# Shaping a nanobody against a HicB-like antitoxin

The target is a bacterial HicB-like antitoxin domain-containing protein. The binding site spans strands, their neighboring loops and a helical stretch, mixing greasy side chains with polar and charged ones.

Target sequence: MPERTRAKVLVNLIYDKDYKGYVAEVPQLPGCMSQGKTAEAALKNARKAIRVYLREAGGRRLREVPEVITSQIEVRL

Starting nanobody, 114 residues: QVQLVESGGGLVQAGGSLRLSCAASGSTTISEAVGWYRQAPGKQRELVAAIAYGGRTNYADSVKGRFTLSRDNAKNTVYLQMNSLKPEDTAVYYCNVASSDGYWGQGTQVTVSS

Modelled complex:
């Protein structure tokens, strides 16, 4: 049995007023994009797009991408 | 599911330009993100760029600044404008919806001579 392969991939969701739904972008995989009418649909479609991307590149591109940490801070204006 | 047909490929000298088209067949509207992919001889297929329904774009690092995606939703067509072409851009180019189930069209050949 082949070993299970898993990867954590950062996905940004951007609301698109013209589409009235979400665009999913994958900063760690340049050019990788999907969309869906709900956040959950956009993420489901992103998972499919990521799998196509990684299958075509054989997983090597993910190892070359630095790990990303996302944080929130509060700034008094 | 939407079937997409590629066209506009050809032979061009390095530094030249080509515009590829990706059109839906039948009466179905393209309401999803569309990606362009390419496969050079002996290499795996790679994603080049993608465009969302509302026009937001994202590009692979190798083509940023040289390739521009646009779409005409009224014509159900996506365009890939390729400028400053290099021999390394030689490949068969495919368009597909971003969530495709592995269907691929015939593609359109782009050959960039030095």
């Amino acid at each position: 049995m082949p070993e299970r392969t898993r990867a954590k991939v950062l996905v940004n969701l951007i609301y698109d007023k013209d589409y009235k739904g979400y665009v999913a972008e994958v900063p760690q995989l340049p050019g990788c994009m999907s969309q869906g009418k709900t956040a959950e649909a956009a993420l489901k479609n992103a998972r499919k797009a990521i799998r196509v991307y990684l299958r075509e590149a054989g997983g090597r591109r993910l190892r070359e991408v630095p790990e990303v940490i996302t944080s929130q801070i509060e700034v008094r204006l | 599911q939407v079937q997409l047909v590629e066209s506009g490929g050809g032979l061009v000298q390095a530094g030249g330009s080509l515009r590829l088209s990706c059109a839906a067949s039948g009466s179905t509207t393209i309401s999803e993100a569309v990606g362009w992919y390419r496969q050079a001889p002996g290499k795996q297929r790679e994603l080049v760029a993608a465009i969302a329904y509302g026009g937001r774009t994202n590009y692979a690092d190798s083509v940023k600044g040289r390739f521009t995606l646009s779409r005409d939703n009224a014509k159900n067509t996506v365009y890939l404008q390729m400028n400053s072409l290099k021999p390394e851009d030689t490949a068969v180019y495919y368009c597909n919806v971003a969530s495709s189930d592995g269907y691929w069209g015939q593609g359109t050949q782009v050959t960039v001579s030095s």

Numbering runs sequentially along each chain rather than following an antibody scheme, and every change is to the nanobody. All structures and binding outcomes here are computed predictions, not measurements.

## 1. Y53H/S100T

Would Y53H/S100T help or hurt the interaction?

Prediction: Neither, really.

In CDR2, histidine preserves tyrosine's packing on target Y19 and its backbone hydrogen bond to target Q35. In CDR3, threonine turns a glancing touch on target V52 into packing. The framework gains contact with target A57, but holds on target D16 and S34 slip, perhaps canceling the gains. The baseline stays.

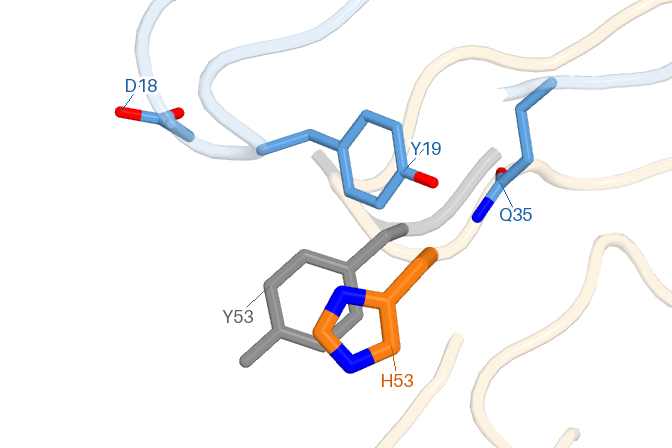
Y53H beside target D18, Y19 and Q35, with the old side chain gray, the new one orange and target residues blue. Here and below, any dashes link polar atoms that lie close in one sampled model; some don't hold up in repeat predictions, and the text doesn't count them.

## 2. T29K/I30L/A52T

Is the effect of T29K/I30L/A52T on affinity positive, negative or null?

Prediction: Negative.

No reliable pose emerges. CDR1's T29 and I30 have no stable target contact, while CDR2's A52 rests on target V23. A branched threonine might crowd that spot, but the three changes cannot be separated here.

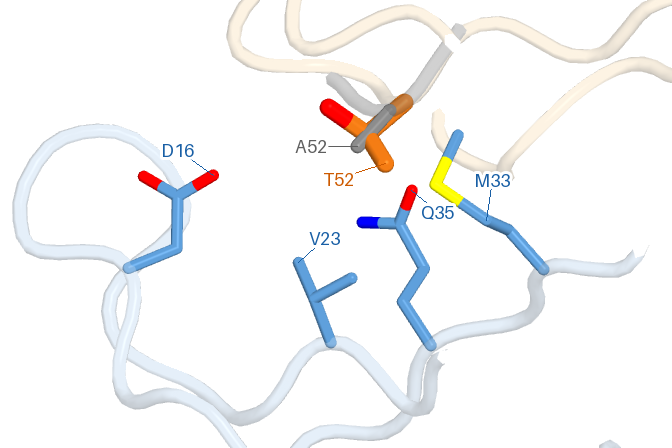
A52T near target D16, V23, M33 and Q35.

## 3. Y53N

Could Y53N cost the binder some grip?

Prediction: Yes, the grip loosens.

The complex no longer models convincingly. Histidine keeps the contact with target Y19 and is aromatic, like tyrosine, so asparagine probably lacks the flat ring surface that suits this neighbor.

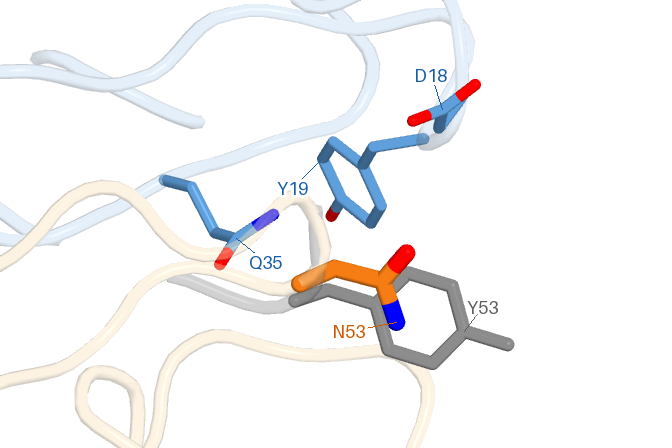
Y53N beside target D18, Y19 and Q35.

## 4. I51M/T57I/S99F

Quick question: does I51M/T57I/S99F make the nanobody bind better?

Prediction: No, it binds worse.

In the baseline, CDR2's I51 and T57 graze target M33, and CDR3's S99 sits against target N45. Phenylalanine adds considerable bulk beside that helix, but with no dependable pose, crowding is only a guess.

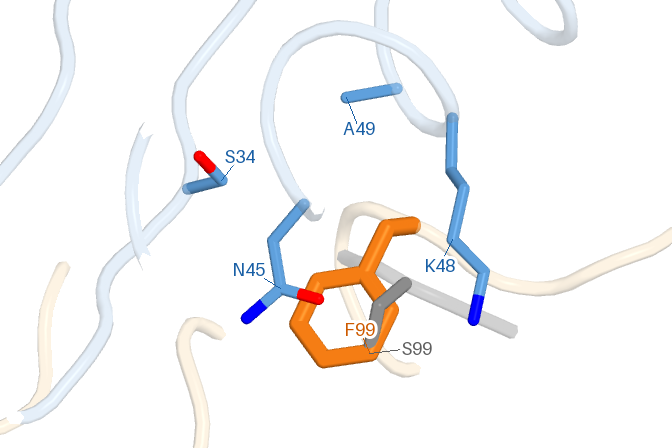
S99F near target S34, N45, K48 and A49.

## 5. E32A/A33N/T57M

Would E32A/A33N/T57M strengthen the grip?

Prediction: No, it weakens it greatly.

The binding arrangement becomes uncertain. Binder E32 and T57 make only marginal contacts, but CDR1's A33 nestles against target S34 and Q35, hydrogen-bonding to the latter through backbone. Asparagine may not fit there, though it is not tested alone.

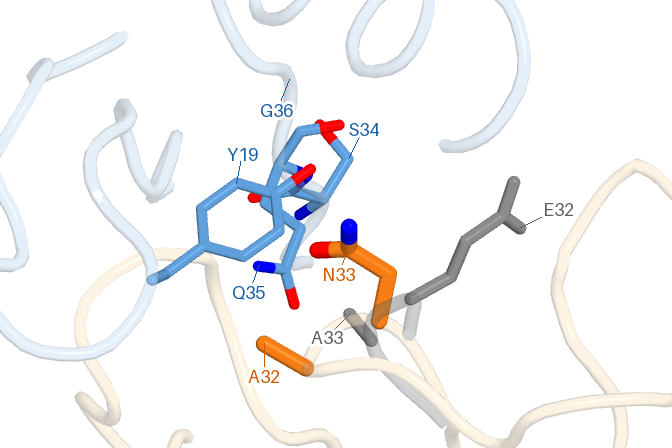
A33N and E32A laid onto the baseline pose, near target Y19, S34 and Q35.

## 6. G54A/R56K

Does G54A/R56K compromise recognition of the target?

Prediction: Yes, recognition suffers.

Both CDR2 residues have jobs: G54 makes a backbone hydrogen bond to target D16, while R56 lies against target I14 and forms a salt bridge with target E25. Lysine keeps the charge, whereas alanine restricts backbone shapes open to glycine. Without a trustworthy pose, the cause stays open.

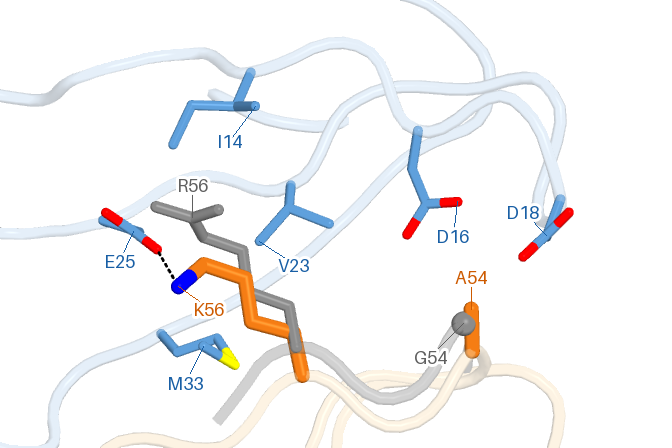
R56K and G54A near target I14, D16, V23 and E25.

## 7. A98V/S99V

Would A98V/S99V help or hurt?

Prediction: Help.

In CDR3, V98 keeps alanine's contact with target S34, while V99 reaches target K48 as well as N45. Valine plausibly suits the greasy stem of that lysine. Binder R56 also gains target V23, although binder A33 and G54 lose their backbone hydrogen bonds. This pair becomes the baseline.

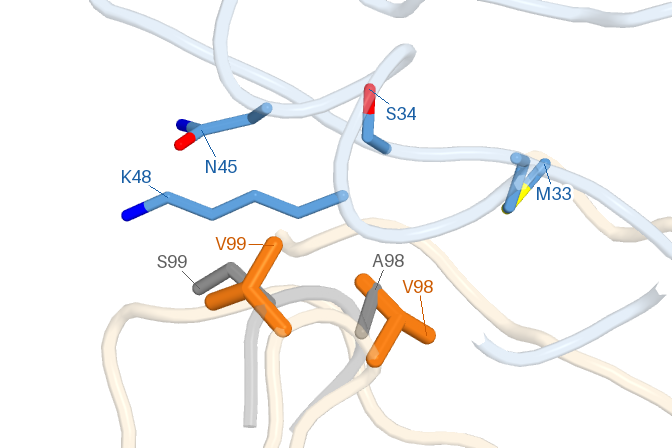
A98V and S99V beside target M33, S34, N45 and K48.

## 8. S31Y/Y53V/Y59L

Is the effect of S31Y/Y53V/Y59L positive, negative or null?

Prediction: Negative.

CDR1's S31 makes a backbone hydrogen bond to target Q35, and tyrosine loses it. Binder V53 still meets target Y19 and Q35, but without a ring, while binder position 59 remains peripheral. The lost bond, the lost ring or both could be responsible.

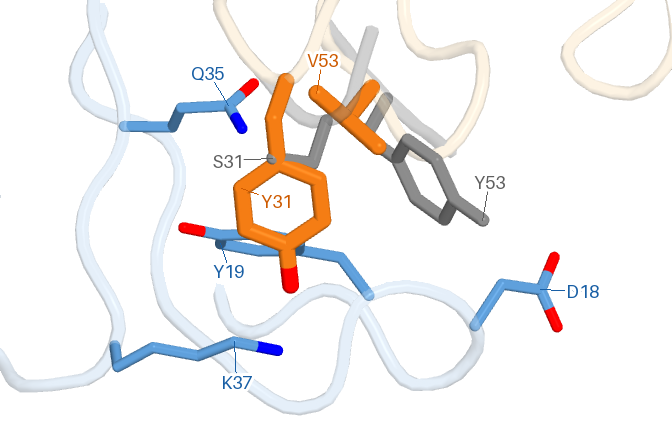
Y53V and S31Y near target Y19, Q35 and K37.

## 9. A33Q/A50Y/Y59W

Could A33Q/A50Y/Y59W cost the binder some grip?

Prediction: Yes, a great deal.

No credible pose remains. Binder A33 and A50 sit directly against target Q35 and M33, respectively, while binder Y59 only skims a target loop. Alanines in contact often leave little spare room, so their larger replacements are the likelier culprits.

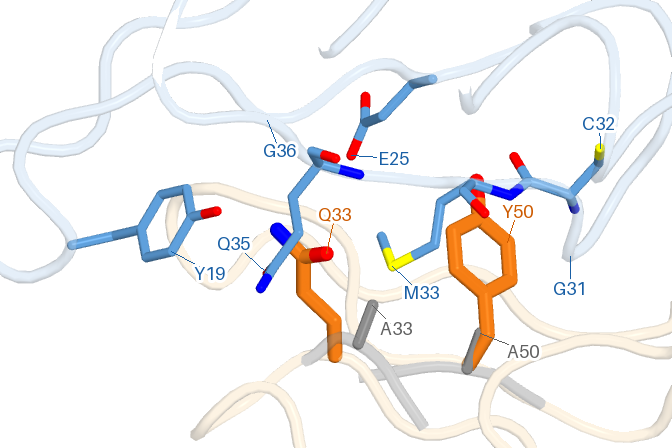
A50Y and A33Q laid onto the baseline pose, near target C32, M33 and Q35.

## 10. I30L

Does I30L make the nanobody bind better?

Prediction: Yes, binding goes up.

Neither side chain touches the target consistently, so contacts do not explain this. An effect on CDR1's shape is possible. The result also shifts suspicion in candidate 2 toward T29K or A52T. I30L joins the baseline.

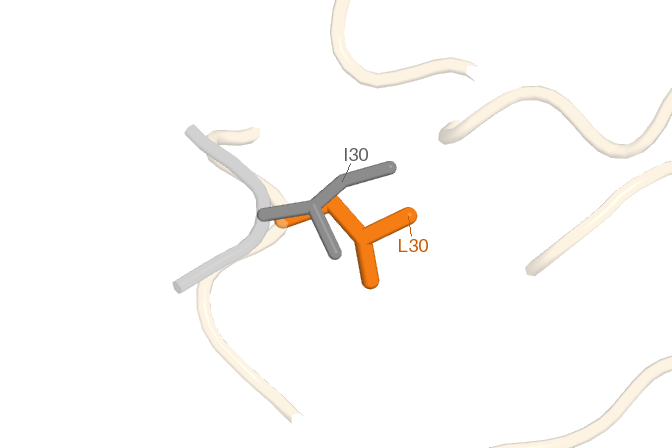
I30L, with no target residue close enough to draw.

## 11. V98M/V99F

Would V98M/V99F strengthen the grip?

Prediction: No, it weakens it.

Binder position 98 trades target S34 for M33, while F99 retains the contacts with target N45 and K48. Extra bulk reaches no new partner at 99, suggesting that compact side chains fit this part of CDR3 better.

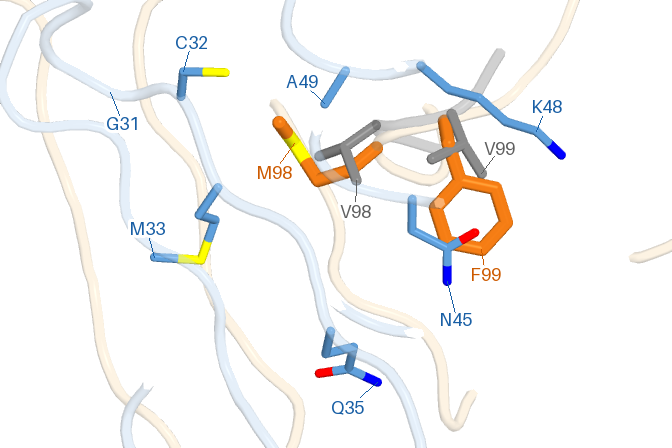
V99F and V98M near target M33, N45 and K48.

## 12. S31T/A52N/T57A

Does S31T/A52N/T57A compromise recognition?

Prediction: No, recognition improves.

Binder T31 preserves the backbone bond to target Q35. Binder N52 still rests on target V23 and adds a hydrogen bond to target D16, an amide being a natural partner for a carboxylate. Position 57 stays marginal, and binder N58 gains packing on target E25. The new bond is an appealing explanation, but the credit is shared, and all three changes carry forward.

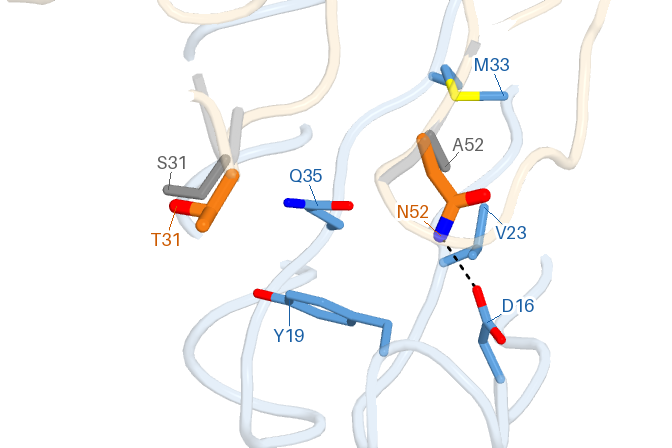
A52N and S31T near target D16, V23 and Q35.

## 13. V34I

Would V34I help or hurt?

Prediction: Neither, really.

This CDR1 position has no lasting target contact with either side chain. A backbone hydrogen bond appears between framework R45 and target E56, without evident benefit. The baseline keeps valine.

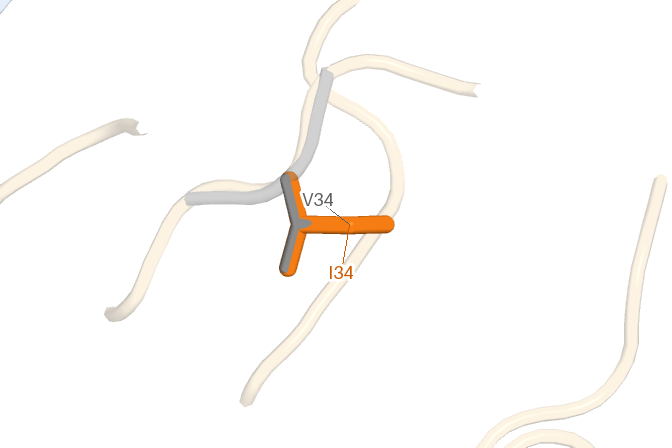
V34I, with no target residue near enough to show.

## 14. T28E

Is the effect of T28E positive, negative or null?

Prediction: Null.

The added charge in CDR1 finds no steady partner, and the threonine has none either. Binder R56 loses some packing on target E25 at no apparent cost. The baseline stands.

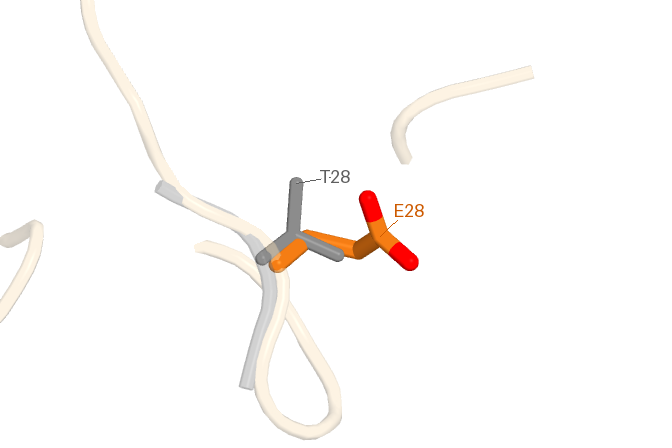
T28E, with no target residue within drawing range.

## 15. T28E/R56K

Could T28E/R56K cost the binder some grip?

Prediction: No, the grip stays about as before.

Binder E28 again makes no stable contact. Lysine gives up arginine's packing on target I14 and V23 but keeps the salt bridge to target E25, so charge seems to matter most. That points toward G54A in candidate 6, although the baseline differs there. Neither change is kept.

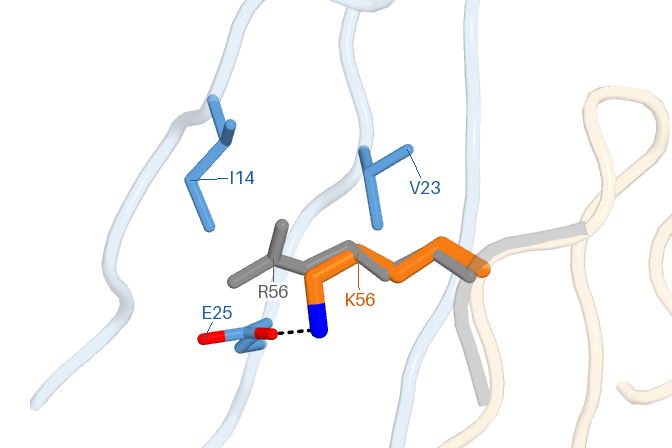
R56K beside target I14, V23 and E25.

## 16. I51F/V99Q

Does I51F/V99Q make the nanobody bind better?

Prediction: No, it binds far worse.

The modeled pose becomes unreliable. Glutamine replaces the compact, greasy valine against target N45 and K48 with something longer and polar. Binder I51 only brushes target M33, but phenylalanine could disturb the nanobody's own packing. Either change might be responsible.

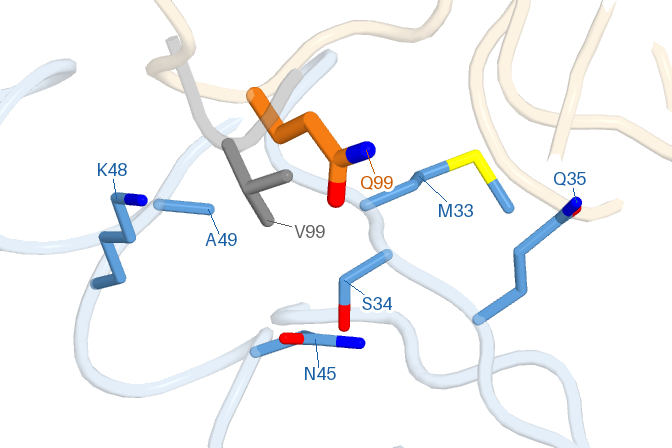
V99Q near target S34, N45, K48 and A49.

## What this target wants

The best design is candidate 12, carrying I30L/S31T/A52N/T57A/A98V/S99V. It is predicted to bind far better than the start, with moderate confidence in its modeled interface.

Final sequence: QVQLVESGGGLVQAGGSLRLSCAASGSTTLTEAVGWYRQAPGKQRELVAAINYGGRANYADSVKGRFTLSRDNAKNTVYLQMNSLKPEDTAVYYCNVVVSDGYWGQGTQVTVSS

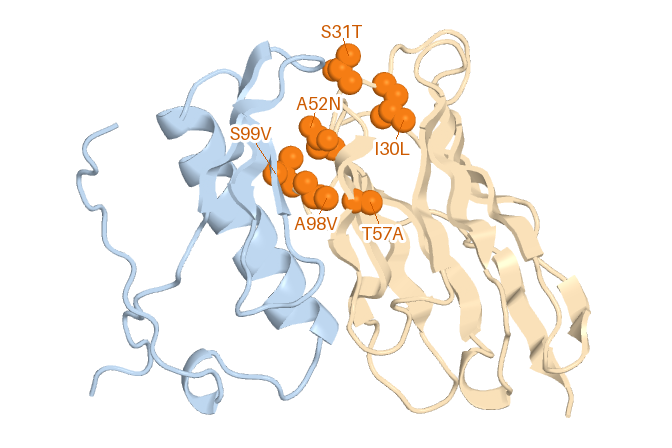
The final complex, with the target pale blue, the nanobody pale orange and changed side chains as orange spheres.

In CDR2, the predictions favor asparagine at 52 for target D16, an aromatic ring at 53 for target Y19, glycine at 54 and a positive charge at 56 for target E25. They favor small residues at binder positions 31 and 33 beside target Q35, and at 50 against target M33. In CDR3, compact valines at 98 and 99 suit target S34, N45 and K48. Leucine is preferred at binder position 30, for reasons the contacts do not reveal.

Binder residues left unchanged also carry the modeled interface, including L47 against target G31, C32 and Y53, and R45 paired with target E56.

The predictions argue against removing the ring at binder position 53. More tentatively, because these changes come in groups, they discourage bulk at 31, 33 and 50, any side chain at 54, and large residues at 98 and 99.